Q: The target is putative 3-mercaptopyruvate sulfurtransferase from Actinomycetes.
Target sequence, numbered sequentially: MLDAAAAAEVARRGILLDARATERFEGRTEPIDAVAGHIPGARNAPLDEFTGADGRLLDKERLHAYFASKGVFDSAEVGAYCGSGITAARMALALRQIGVTPAVYVGSWSEWITDPDRPVATGAE
Starting nanobody binder, numbered the same way: QVQLQESGGGLVQAGSSLRLACAATGSILSIFDTGWYRQAPGKQRGMVAIIQSGGSTNYADSVKGRFTISRDNAKNTVYLQMNSLKPEDTATYYCHARIRDPEGPPGVYYSYWGQGTQVTVSS

The two are predicted to dock like this:
Amino acid sequence: MLDAAAAAEVARRGILLDARATERFEGRTEPIDAVAGHIPGARNAPLDEFTGADGRLLDKERLHAYFASKGVFDSAEVGAYCGSGITAARMALALRQIGVTPAVYVGSWSEWITDPDRPVATGAE
Amino acid sequence: QVQLQESGGGLVQAGSSLRLACAATGSILSIFDTGWYRQAPGKQRGMVAIIQSGGSTNYADSVKGRFTISRDNAKNTVYLQMNSLKPEDTATYYCHARIRDPEGPPGVYYSYWGQGTQVTVSS
Repeated sequence: MLDAAAAAEVARRGILLDARATERFEGRTEPIDAVAGHIPGARNAPLDEFTGADGRLLDKERLHAYFASKGVFDSAEVGAYCGSGITAARMALALRQIGVTPAVYVGSWSEWITDPDRPVATGAE
Repeated sequence: QVQLQESGGGLVQAGSSLRLACAATGSILSIFDTGWYRQAPGKQRGMVAIIQSGGSTNYADSVKGRFTISRDNAKNTVYLQMNSLKPEDTATYYCHARIRDPEGPPGVYYSYWGQGTQVTVSS
């Protein structure tokens, strides 16, 4: 489990994945939290991109290809977060199917934004 | 360098109004959000109001309906109109903004604080 400082370090040294919808990640809309955007250095891996229309995880071959495209196999340090923690648990399960055990930042975006001193990023990167 | 300067604080009686201003100066590419935070003696600094670059606003529950945050883009200034002031509004009010400067990474906004302005509301 990561706190905010540890999540920032994973974003810098490793691969930190954000499971929220792309429009929230990019800062175009934020229907839930007071501040839009993402943790600097995070990569977007929205829930609907690694689940099927029925809400089940994609099969292992598809999960492997998807998370490889996100750089998950480029580092020993992989982290996951979302808005408030629930979707990140789904991502952690998906990653475990392909042999990756991520550290989860349970506080997620909702906690990150509570400290105005924390930087924010917008856009695709 | 980016600087934020607050003005408009003072001593007033309960029920009065004040208007705070926060002017941003320096090398600024864009501003993500600007807001007001306050800190009373013995308390942690807390959010009062934030305005995002697109105009969306958020307020602490304790000030909703009494305080209004607004922006004047021509002056690079954000205002906090504080009506129906109560003694519990007494605090140092700090301007805060997340700002992208020319020398920073693309798309990343860093935190900047003003020096604070005192608001004292007597009963």
The structures are computed models, and every effect on binding is an estimate from them that no experiment has tested.

Q: Assume F to P at position 32 in CDR1, plus G to L at 107 and S to R at 111 in CDR3, were introduced. Is binding to the target predicted to drop?

A: Yes, predicted to drop, and by a large margin. In the starting design, F32 lies against target residues V35, A36, V120 and T122. G107 pairs backbone to backbone with T122, and the S111 side chain hydrogen-bonds to D117 and to the backbone of P116. With all three mutations the model finds no placement it trusts, so there are no new contacts to read. Losing the F32 ring may hurt, but the three effects can't be separated. The start remains the incumbent.

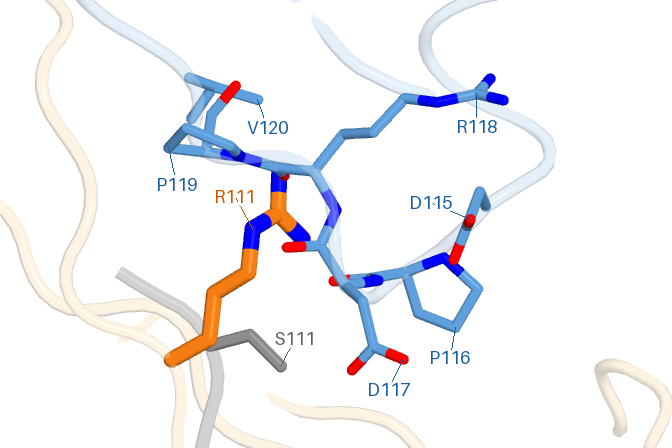
S to R at position 111, laid onto the earlier design's pose near target residues P116, D117 and P119, with the old side chain gray, the new one orange and the target blue. These views use one predicted model apiece and draw its polar contacts as dashes; the text goes by what most predictions agree on, which may be fewer bonds.

Q: Is binding better after F to P at 32, D to Y at 33 and G to Y at 107, or not?

A: Not. It's predicted to be worse. P32 has no lasting contact with the target, where F32 covered four residues. Y33 does more than D33 did: it packs on V35 and its side chain hydrogen-bonds to the backbone of A36. Y107 keeps the backbone pairing with T122. R98 gains a bond to the backbone of P116, while Q52 loses its bond to the backbone of A34. The likeliest reading is that the new contacts don't make up for the missing aromatic ring at 32, though the mutations came together. The incumbent stays.

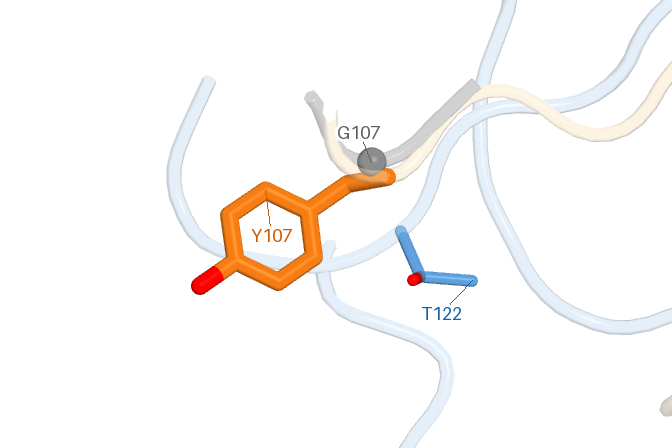
G to Y at position 107, beside target residue T122.

Q: Does the variant with R to K at 98 and Y to F at 109, both in CDR3, enhance binding of the binder to the target?

A: No, it is predicted to reduce binding severely. In the incumbent, R98 packs on P116 and V120, and its side chain hydrogen-bonds to the backbone of R118 on the target. Y109 pairs with V120 through its backbone and packs on it too. Both replacements look mild, since lysine keeps the positive charge and phenylalanine keeps the ring. Even so, the model loses any reliable pose, and the contacts don't explain why. The incumbent stays.

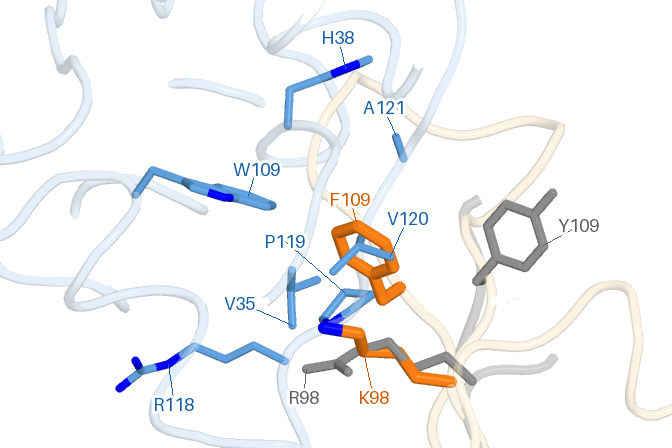
R to K at position 98 and Y to F at 109, laid onto the earlier design's pose near target residues V35, R118 and V120.

Q: Does the variant with F to W at 32 and S to W at 111 hold on to the target more tightly?

A: Seemingly not; its grip is predicted to loosen drastically, again with no dependable pose. F32 was already resting on V35, A36, V120 and T122, and S111 was bonded to D117 and the backbone of P116. Tryptophan is far larger than serine and can't reproduce both of its hydrogen bonds, so crowding at 111 is a plausible cause. The larger ring at 32 could be to blame as well. The incumbent stays.

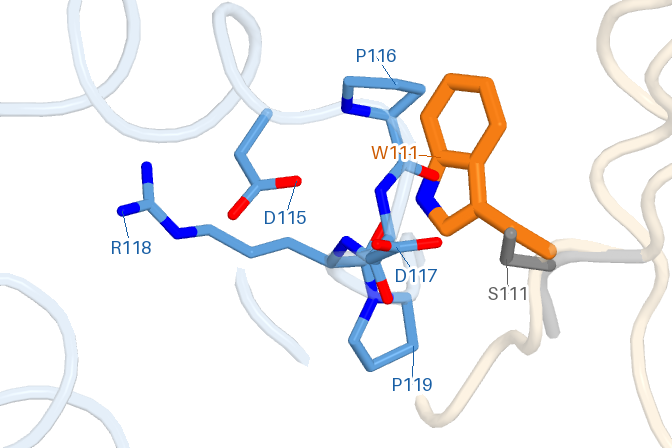
S to W at position 111, laid onto the earlier design's pose near target residues P116, D117 and P119.

Q: Are R to Y at 98 and V to I at 108 expected to increase the affinity of the binder for the target?

A: Yes, an increase is expected. Y98 gives up R98's contact with P116 and its bond to the backbone of R118, but now packs on V35 as well as V120. I108 stays on P40, as V108 did. Nearby, D33 gains a bond to the backbone of A36, I50 settles on A34, and Q52 bonds to the backbone of E30. F32 lets go of V35, and Y109 no longer packs on V120. An uncharged aromatic ring probably suits the nonpolar V35 and V120 better than a charged arginine, though isoleucine may contribute. Both mutations carry forward into the new incumbent.

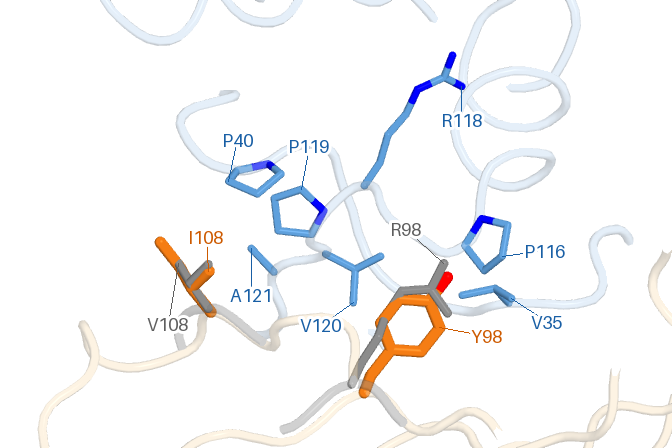
R to Y at position 98 and V to I at 108, near target residues V35, P40 and V120.

Q: Would Q to T at 52 in CDR2 and I to A at 108 be a gain or a loss for binding to the target?

A: A loss, and a large one by prediction. In the incumbent, the Q52 side chain hydrogen-bonds to the backbone of the target's E30, D33 and A34, and packs on E30 and A34. I108 covers P40. Threonine is shorter than glutamine and alanine smaller than isoleucine, so both may reach too little of the target. No trusted pose remains to show it, and the two effects are not separated. The incumbent keeps Q52 and I108.

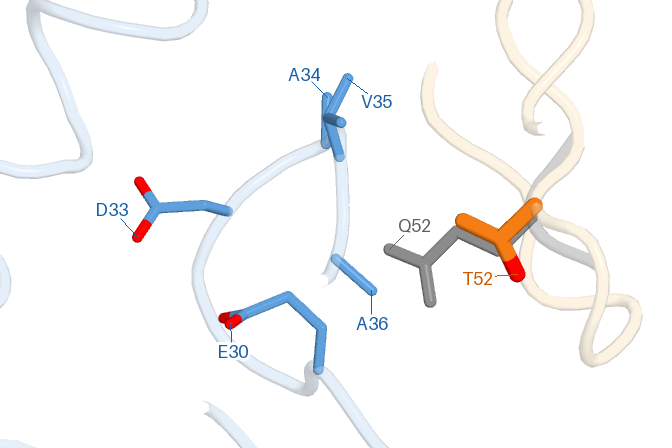
Q to T at position 52, laid onto the earlier design's pose near target residues E30, D33 and A34.

Q: Assume F to V at 32, Y to M at 109 and Y to R at 110 were introduced. Is binding to the target predicted to drop?

A: Yes, predicted to drop steeply, with no reliable pose. F32 now packs on A36, V120 and T122. Y109 pairs with V120 through its backbone while its ring touches T122, and Y110 packs on P119. The variant replaces three aromatic rings and places a charge opposite a proline, which may leave this nonpolar surface poorly covered. Which change matters most is unknown. The incumbent stays.

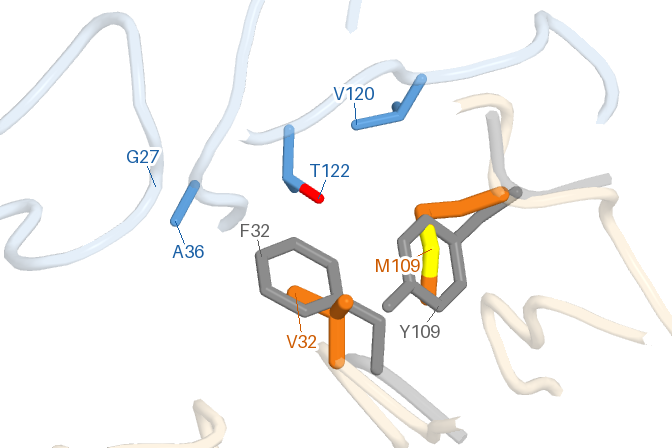
F to V at position 32 and Y to M at 109, near target residues A36, V120 and T122.

Q: Is binding better after Y to R at 98 and S to G at 111, or not?

A: Not. It's predicted to be worse. R98 still packs on V120 but loses V35. G111 has no side chain, so the bonds to D117 and the backbone of P116 vanish, leaving slight contact with P116. D33 also loses its bond to the backbone of A36, and I50 leaves A34. Q52 trades its bond to the backbone of E30 for one to that of A36, and Y109 regains V120. The result fits a preference for an uncharged ring at 98, but glycine may share the blame. The incumbent stays.

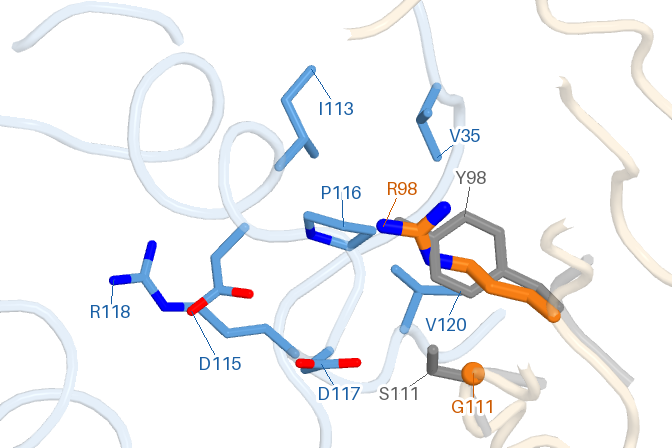
Y to R at position 98 and S to G at 111, near target residues V35, P116, D117 and V120.

Q: Does the variant with Y to N at 110 enhance binding of the binder to the target?

A: Yes, it is predicted to enhance binding. This mutation stands alone, so the effect belongs to it in this setting. The contacts offer only a partial account: Y110 packed on P119 and N110 merely grazes it, while I108 picks up A121. That added nonpolar contact may help. N110 joins Y98 and I108 in the new incumbent.

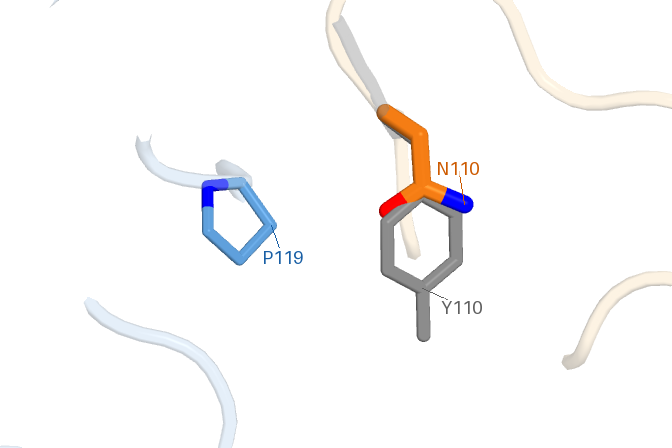
Y to N at position 110, beside target residue P119.

Q: Does the variant with D to N at 33 hold on to the target more tightly?

A: Seemingly not; its grip is predicted to loosen. N33 still packs on V35, but the side-chain bond from D33 to the backbone of A36 is gone, and I50 loses A34. Asparagine is close in size to aspartate but uncharged, and the lost contacts may account for the decline. The incumbent keeps D33.

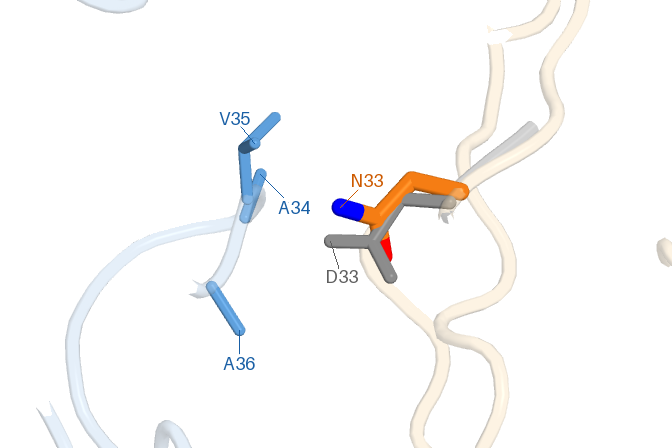
D to N at position 33, near target residues A34, V35 and A36.

Q: Is G to Y at 107, on its own, expected to increase the affinity of the binder for the target?

A: No; a large decrease is expected. The whole pose shifts. G107's backbone pairing with T122 disappears, and Y107 only brushes V120. Q52 stops packing on E30, and I108 loses A121. The bulk of tyrosine may upset the fit here, yet Y107 kept the T122 pairing in an earlier design, so the residue doesn't rule that pairing out. The incumbent keeps G107.

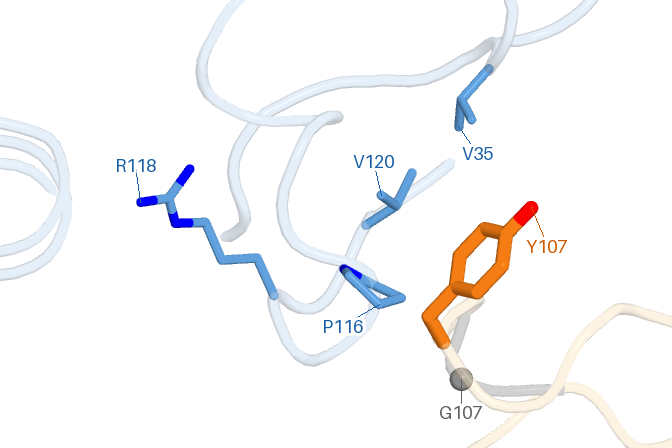
G to Y at position 107, with the old binder laid onto the new pose, near target residues V35, P116 and V120.

Q: Would D to A at 33 be a gain or a loss for binding to the target?

A: Neither one, by prediction. A33 makes no lasting contact, so D33's packing on V35 and bond to the backbone of A36 are both lost. Its neighbors adjust: F32 moves from V120 to V35, while Q52 packs on V35 and bonds to the backbone of A36 instead of E30. I50 loses A34. These replacements may offset the loss, which suggests D33's own bond is dispensable. With no gain, the incumbent stays.

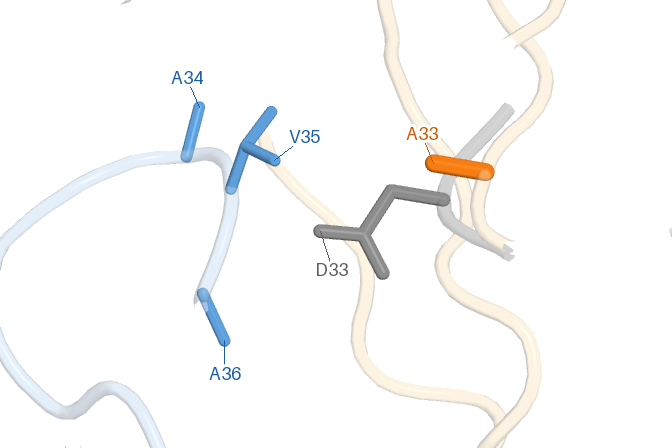
D to A at position 33, near target residues A34, V35 and A36.

Q: Assume S to N at 56 in CDR2, G to Y at 107 and N to Y at 110 were introduced. Is binding to the target predicted to drop?

A: No, it's predicted to stay about level. S56 had no steady contact, and N56 just grazes E30 and P31. Y107 keeps the backbone pairing with T122 and adds packing on E125. Y110 packs on P119 again, while I108 loses A121. Small gains and losses may cancel. The collapse seen with Y107 alone doesn't recur, perhaps because of its new companions. The incumbent stays.

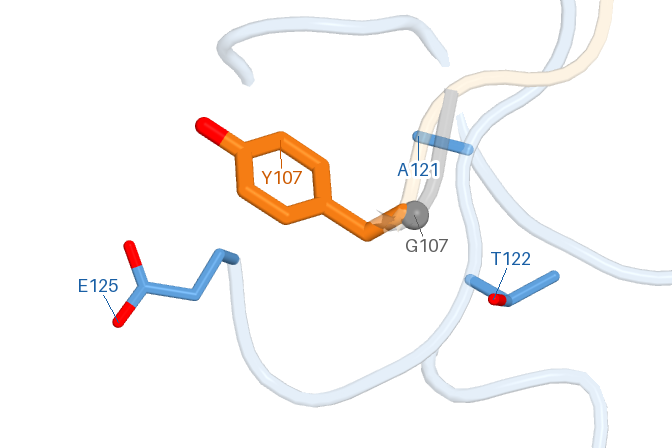
G to Y at position 107, near target residues A121, T122 and E125.

Q: Is binding better after L to S at 29 in CDR1, N to Y at 110 and S to G at 111, or not?

A: Better, yes, by prediction. The contacts don't explain it well. Position 29 has no steady contact before or after. Y110 regains its packing on P119, but I108 loses A121. G111 gives up both serine hydrogen bonds and only skims P116. Those bonds are evidently not essential to a good prediction, but credit can't be divided among the three. All three carry forward, joining Y98 and I108 in the new incumbent.

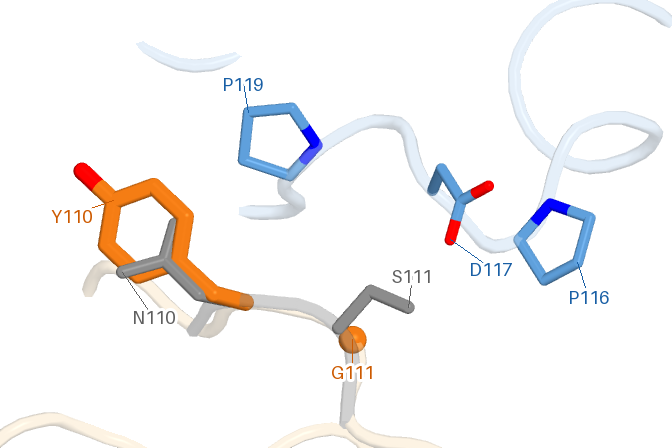
S to G at position 111 and N to Y at 110, near target residues P116, D117 and P119.

Q: Does the variant with G to Y at 107, tried on this incumbent, enhance binding of the binder to the target?

A: No, binding is predicted to be essentially unaltered. Y107 keeps the backbone pairing with T122, and its side chain adds no steady contact. Since that pairing uses the backbone, the side chain may matter little here. The incumbent keeps G107.

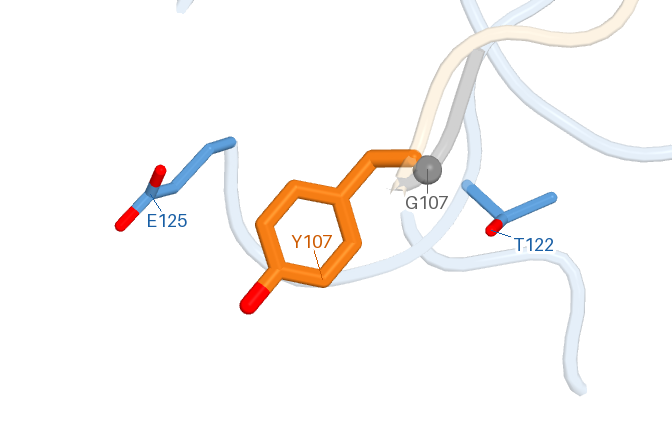
G to Y at position 107, near target residues T122 and E125.

Q: Which design stands at the end?

A: The incumbent from the L29S, N110Y and S111G step, predicted to bind far better than the start. It differs from the start by L to S at 29, R to Y at 98, V to I at 108 and S to G at 111; position 110 is tyrosine again.
Final design: QVQLQESGGGLVQAGSSLRLACAATGSISSIFDTGWYRQAPGKQRGMVAIIQSGGSTNYADSVKGRFTISRDNAKNTVYLQMNSLKPEDTATYYCHAYIRDPEGPPGIYYGYWGQGTQVTVSS

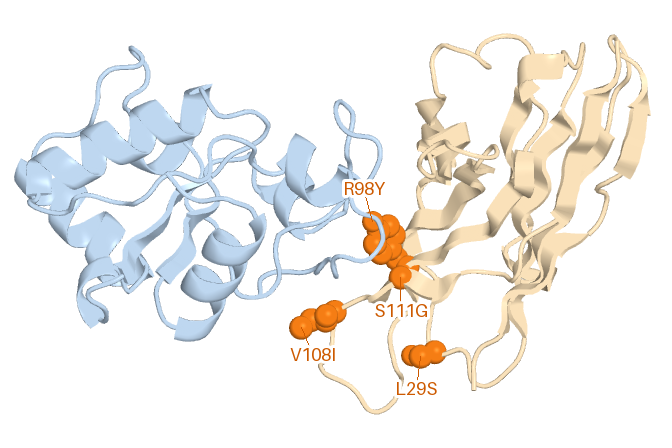
The whole final complex, with the target pale blue, the binder pale orange and the side chains that differ from the start shown as orange spheres.

Q: What does this target want from a binder?

A: The predictions favor nonpolar and aromatic side chains over its exposed valines, alanines and prolines. Phenylalanine at 32 covers A36 and T122; proline, tryptophan and valine there all appeared in losing designs, though never alone. Tyrosine at 98 suits V35 and V120 better than arginine seems to, and isoleucine or valine at 108 covers P40.

Glutamine at 52 reaches the target's backbone around E30 to A34, and the shorter threonine came with a collapse, alongside a second mutation. Positions 107 and 109 pair through their backbones with T122 and V120. Glycine is the safe choice at 107, since tyrosine ranges from neutral to very harmful depending on its surroundings. Both designs that altered Y109 failed, each with other changes.

At 111, small looks best: serine and glycine both appear in strong designs, while arginine and tryptophan came with failures. Position 33 tolerates alanine but not asparagine, so its hydrogen bond alone doesn't decide the outcome. Position 110 depends on context, with asparagine and tyrosine each appearing in an improved design. Y37, H96 and W113 meet P116 throughout and were never varied, so leaving them alone is the cautious course.